# Side-chain swaps in a minibinder against an HNH motif protein

The target is an HNH endonuclease signature motif containing protein from Pseudonocardiaceae, possibly a single domain of it.

Target sequence: MSQKTARALVYSRSAGVCERCGHQHATEWHHRKNRSQGGKWTAANGLHVCSQCHRWITEHPAKAATRGYVVRSWQSPLEVPVRLAWHGYVILDDIGGMTPALIDLGGAA

Starting binder: QSPEEIERVARALKKALKSKGVEVKDYDVPFFKLAAEVFLKAVKEEKKKDPDADPPSPEEVLAAAKELAKKQ

Co-folded model of the target and the binder:
Amino acid sequence: MSQKTARALVYSRSAGVCERCGHQHATEWHHRKNRSQGGKWTAANGLHVCSQCHRWITEHPAKAATRGYVVRSWQSPLEVPVRLAWHGYVILDDIGGMTPALIDLGGAA
Amino acid sequence: QSPEEIERVARALKKALKSKGVEVKDYDVPFFKLAAEVFLKAVKEEKKKDPDADPPSPEEVLAAAKELAKKQ
Repeated sequence: MSQKTARALVYSRSAGVCERCGHQHATEWHHRKNRSQGGKWTAANGLHVCSQCHRWITEHPAKAATRGYVVRSWQSPLEVPVRLAWHGYVILDDIGGMTPALIDLGGAA
Repeated sequence: QSPEEIERVARALKKALKSKGVEVKDYDVPFFKLAAEVFLKAVKEEKKKDPDADPPSPEEVLAAAKELAKKQ
């Protein structure tokens, strides 16, 4: 998947709204898995975020990983749930879609 | 909270609820503006308690906005 295609899918998915906070203008692409760790330009690996949330993710890698904003080198962005502000926890696909993720928290759906 | 931010949140909430099967046609523009204000207030207040708090869900916002609209 090209960088151009991945950005188009993710920017359409976000509609310009930060995918973490849900209210600020999204201005930055974030790789959930870093390129140095094998992360690619794909819709499932990208988040569209505001500068404040991108800084938060950088400054809080453990909390970001819990929410799926950071994906470890041995994981796939296609398999790790991510908390989107307007959709809850979802599994992202590489065509700009998402499906609800069932988080086993005793009745959360 | 600028008018632009309120409009952005209102559009995002409407889209999210529509994707979840809510009949968004049953609600007018002033209602989604109220819901956006509910969302932004909740974010601001929760951030005072926990700066790392996640935002409220669309369902929580819808329920709170419906309750406020009912007081009219």

All structures and binding effects here are computed predictions, not experimental measurements.

## Round 1: A12I/A16E

In the binder's first helix, Ala12 rests against target Val17 and Trp86, and Ala16 also meets Trp86. Is the A12I/A16E variant predicted to lose affinity?

Result: Yes, a great deal. No reliable binding pose emerges. Larger side chains may crowd Trp86, but neither swap can be blamed individually.

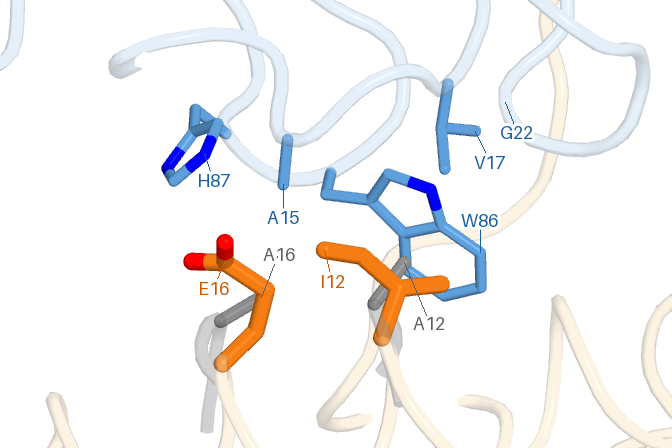
A12I/A16E near target Val17 and Trp86, with old side chains gray, new ones orange and target residues blue. In every panel, a dashed line is a polar contact in that particular model; some don't hold up in repeat predictions, and the text doesn't count them.

## Round 2: F39M

Binder Phe39, in the second helix, lies against target Gly22, His23 and Trp86. Does F39M reduce predicted affinity?

Result: Yes, sharply. Methionine keeps only the Trp86 contact. A flat ring probably spans this patch better than a thin, flexible chain.

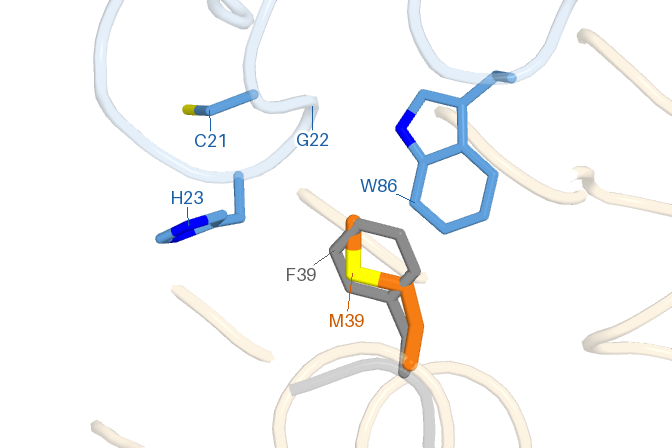
F39M beside target Gly22, His23 and Trp86.

## Round 3: E5D

Binder Glu5, early in the first helix, touches and hydrogen-bonds to target His23. Is modelled binding weaker or stronger after E5D?

Result: Weaker. Aspartate makes no lasting target contact. It keeps the charge but, being one carbon shorter, apparently cannot reach His23.

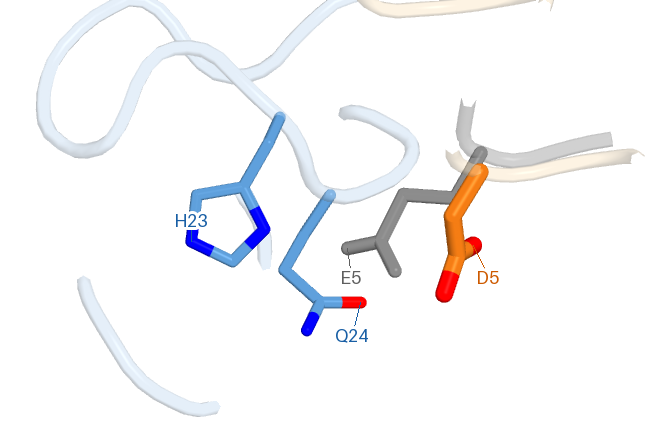
E5D near target His23 and Gln24.

## Round 4: P58W

Binder Pro58, in the third helix, leans on target Trp86. Would ordering P58W be expected to give a better binder?

Result: No, a much worse one. Tryptophan still touches Trp86 but gains no new partner. Its bulk may fit poorly, though the contacts alone do not explain the loss.

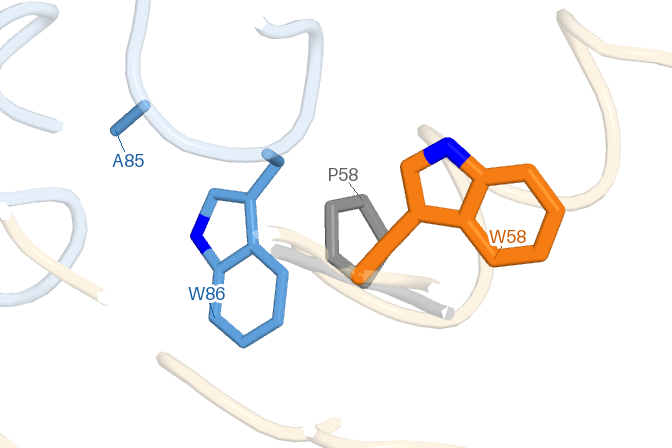
P58W beside target Ala85 and Trp86.

## Round 5: A12W/D52W

Binder Ala12 touches target Val17 and Trp86. Asp52, in a binder loop, hydrogen-bonds to target Trp56 and forms a salt bridge with Lys63. Does A12W/D52W gain or lose predicted affinity?

Result: It loses heavily, and the binder's placement becomes uncertain. Crowding at 12, loss of the charge pair at 52, or both could be responsible.

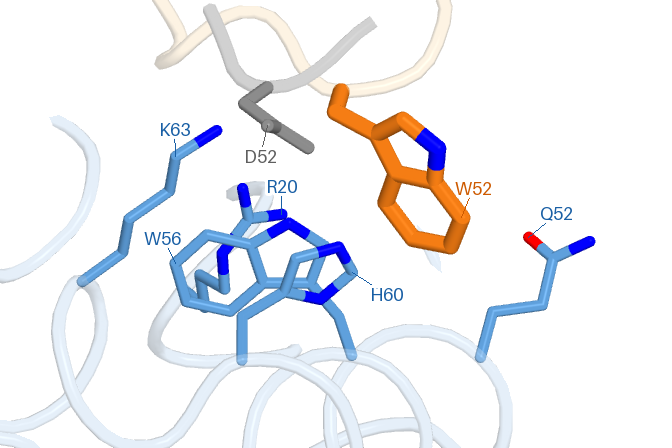
D52W near target Trp56, His60 and Lys63.

## Round 6: D52K

This swap reverses the charge of binder Asp52, the partner of target Trp56 and Lys63. Is the D52K variant expected to lose affinity?

Result: Yes, severely, with no trustworthy pose. Lysine cannot preserve the salt bridge and probably repels Lys63, suggesting that this site favors an acid.

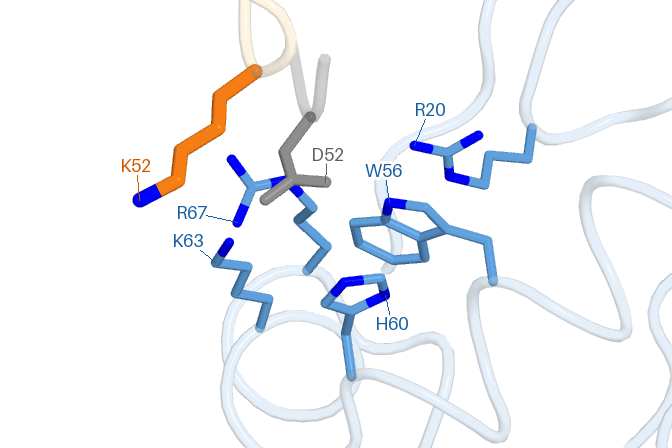
D52K near target Trp56, Lys63 and Arg67.

## Round 7: K15R/D28S

Binder Lys15, in the first helix, grazes target Ser12, Arg13 and Ala15. Binder Asp28, in a loop, has no stable target contact. Does K15R/D28S reduce predicted affinity?

Result: No, it raises it, and both swaps enter the running best. Arg15 hydrogen-bonds to the backbone of target Ser12 and Arg13 and lies against Ala15, while Ser28 stays out of the interface. Arginine's guanidinium group suits backbone carbonyls, a plausible source of the gain, but neither swap is tested alone.

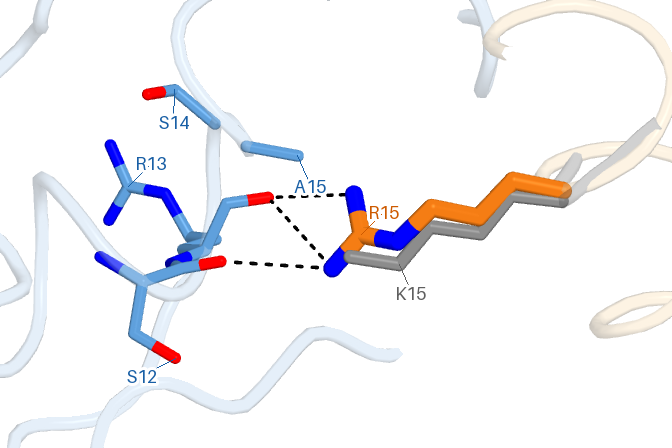
K15R beside target Ser12, Arg13 and Ala15.

## Round 8: E5I

A hydrophobic side chain replaces binder Glu5, which hydrogen-bonds to target His23. Is modelled binding weaker or stronger after E5I?

Result: Far weaker than the running best. Isoleucine only brushes His23, and binder Ala12 loses contact with target Val17. Together with E5D, this suggests that position 5 needs both reach and a polar tip.

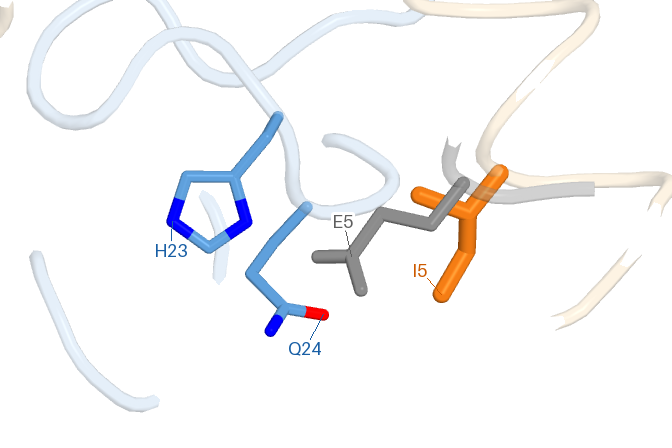
E5I near target His23 and Gln24.

## Round 9: S19A

Binder Ser19, late in the first helix, just skims target His87. Would ordering S19A be expected to give a better binder?

Result: No, a roughly equivalent one, so serine stays. Alanine has no persistent target contact, and the faint original one evidently contributes little.

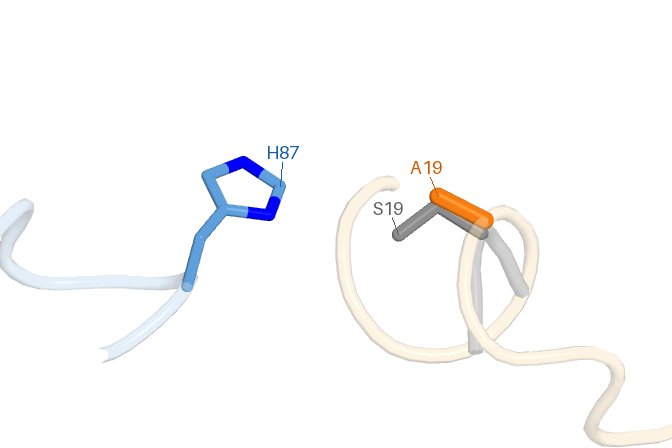
S19A near target His87.

## Round 10: A12I

Binder Ala12, nestled against target Val17 and Trp86, now changes alone. Does A12I gain or lose predicted affinity?

Result: It loses a great deal. Isoleucine keeps both contacts, but binder Arg15 comes away from target Ala15. The extra bulk probably pushes the helix out of its close fit.

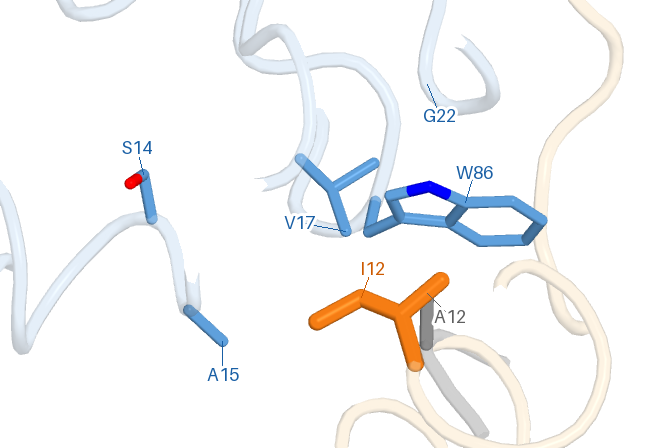
A12I among target Ala15, Val17 and Trp86.

## Round 11: A12V/L40E

Binder Ala12 meets target Val17 and Trp86, while Leu40, in the binder's second helix, touches target His23. Is the A12V/L40E variant predicted to lose affinity?

Result: Yes, by a wide margin, and no convincing pose is found. Even valine may be too large at 12, or a charge may disrupt the packing at 40. This pair cannot separate the two.

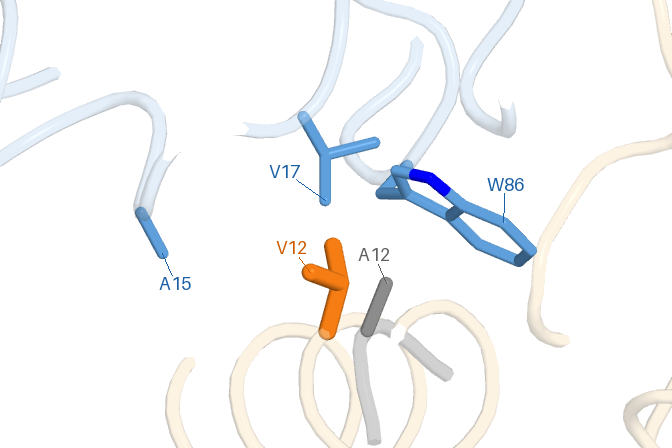
A12V near target Ala15, Val17 and Trp86.

## Round 12: P56E

Binder Pro56, in the loop before the third helix, makes glancing contact with target Ala85. Does P56E reduce predicted affinity?

Result: Yes, it reduces it. Glutamate touches Ala85 just as lightly, but binder Phe39 loses target Gly22. Proline's rigidity may help hold the nearby binding surface in shape.

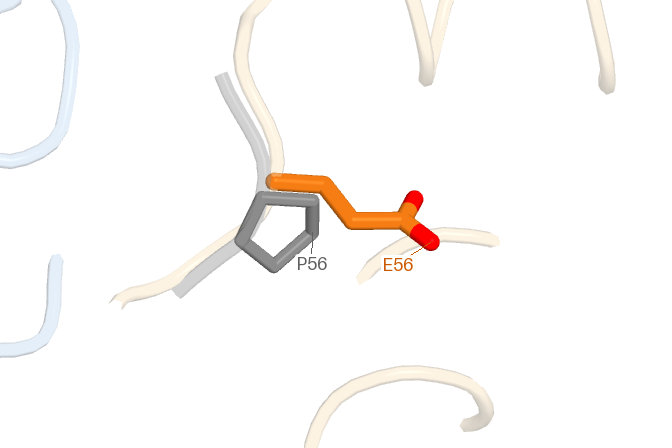
P56E, with no target residue close enough to be drawn.

## Round 13: L13H

Binder Leu13, in the first helix, sits against target Trp86. Is modelled binding weaker or stronger after L13H?

Result: Stronger, and His13 joins the running best. Its partner is still Trp86, so the contacts leave the gain unexplained. The imidazole ring may fit the indole better than leucine does.

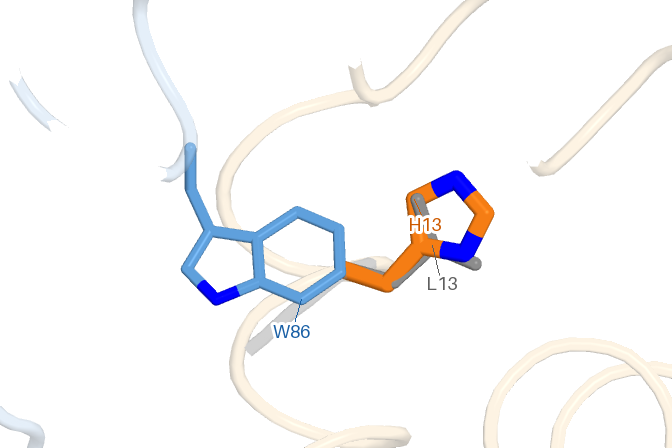
L13H beside target Trp86.

## Round 14: S19A

Binder Ser19 still grazes target His87, now with His13 in place. Would ordering S19A in this background be expected to give a better binder?

Result: No, it is again about equivalent and is not kept. The light contact disappears, supporting the view that position 19 is peripheral.

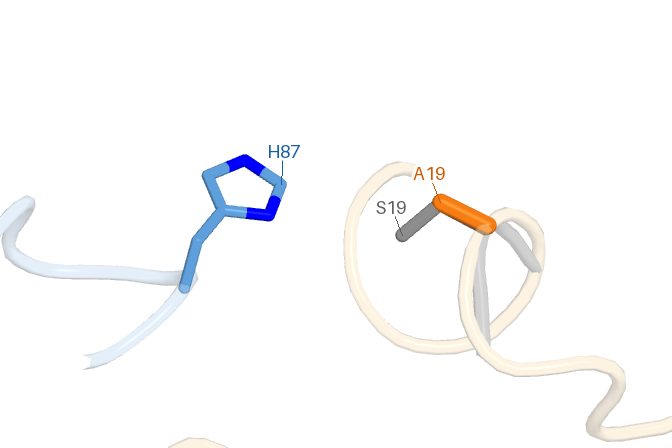
S19A near target His87.

## Round 15: P58D

An acid replaces binder Pro58, the third-helix residue touching target Trp86. Does P58D gain or lose predicted affinity?

Result: It gains, and becomes the running best. Asp58 still touches Trp86 and adds a backbone-to-backbone hydrogen bond with it. Binder Arg8 gains a hydrogen bond to target His25, Ala16 reaches His87, and Val61 reaches Trp86. Binder Arg8 and Pro55 give up contacts with target Gln24 and Ala85, respectively.

Proline lacks a backbone NH, so replacing it plausibly permits the new bond. Tryptophan has that NH but makes no such bond in round 4, so a compact side chain probably matters too.

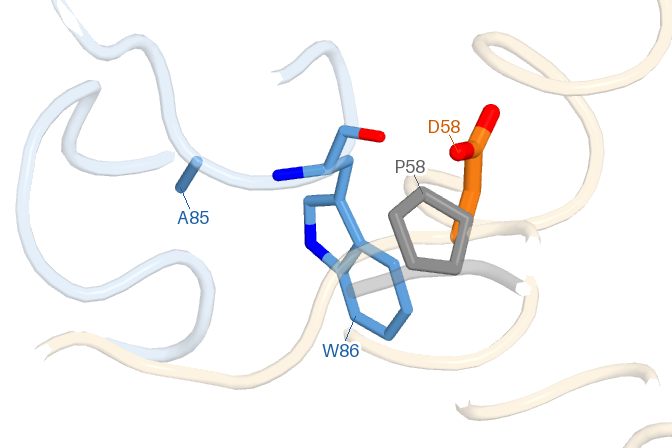
P58D beside target Ala85 and Trp86.

## Round 16: A16Y/D58P

Binder Ala16 touches target Trp86 and His87, and Asp58 makes the backbone bond to Trp86. Is the A16Y/D58P variant predicted to lose affinity?

Result: Yes, affinity is lost. Tyr16 keeps alanine's partners, but Pro58 lacks the backbone bond. Binder Arg8 loses its bond to target His25 and Val61 leaves Trp86, while some earlier contacts return. This largely reverses round 15, so proline may account for the loss, leaving tyrosine's effect unknown.

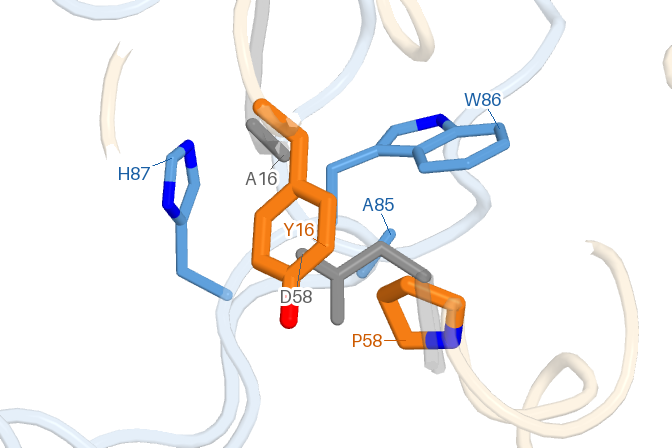
A16Y/D58P near target Ala85, Trp86 and His87.

## Round 17: K20V/V61Y

Binder Lys20, in the first helix, lightly brushes target Trp86 and His87. Val61, in the binder's third helix, rests against Trp86. Does K20V/V61Y reduce predicted affinity?

Result: Yes, greatly, and the pose can no longer be trusted. Tyrosine may overcrowd Trp86, or valine may unsettle the first helix. Neither is tested separately.

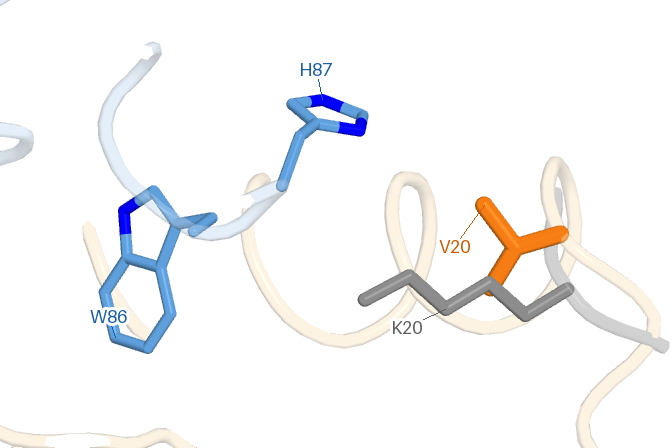
K20V near target Trp86 and His87, with the variant overlaid on the earlier design's pose.

## The final design

The overall best comes from round 15 and carries L13H/K15R/D28S/P58D. It is predicted to bind far better than the starting design, with a confidently modelled interface.

Final binder: QSPEEIERVARAHKRALKSKGVEVKDYSVPFFKLAAEVFLKAVKEEKKKDPDADPPSDEEVLAAAKELAKKQ

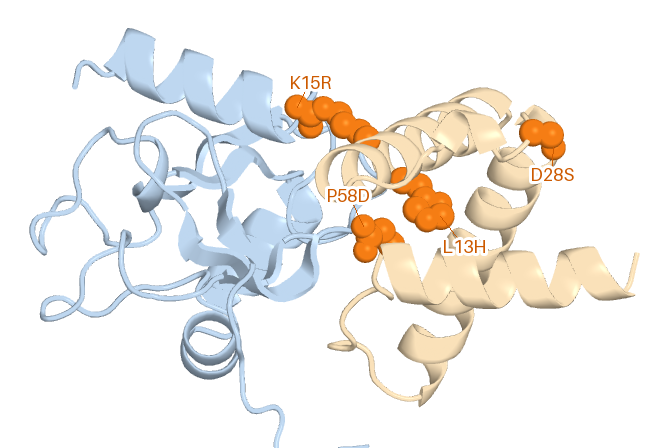
The whole final complex, with the target pale blue, the binder pale orange and side chains that differ from the start as orange spheres.

## What this target wants from a binder

The predictions favor a snug fit around target Trp86, which meets binder Val9, Ala12, His13, Ala16, Phe39, Asp58 and Val61. They prefer small alanine at 12, histidine over leucine at 13, an aromatic ring at 39, and a compact residue with a free backbone NH at 58.

At target His23, they favor the reach and polar tip of binder Glu5. Binder Arg8 and Leu40 also meet His23, though neither is varied alone. Binder Arg15 appears to suit the backbone of target Ser12 and Arg13, but its benefit is not separated from that of Ser28.

The target's positive patch appears to want acids in the binder loop: Asp52 for Lys63 and the untested Asp54 for Arg67. Proline is preferred to glutamate at binder position 56, while serine and alanine do about equally well at 19.

The predictions argue against added bulk at 12 or 58, a shorter or nonpolar side chain at 5, loss of the ring at 39, and a positive charge at 52.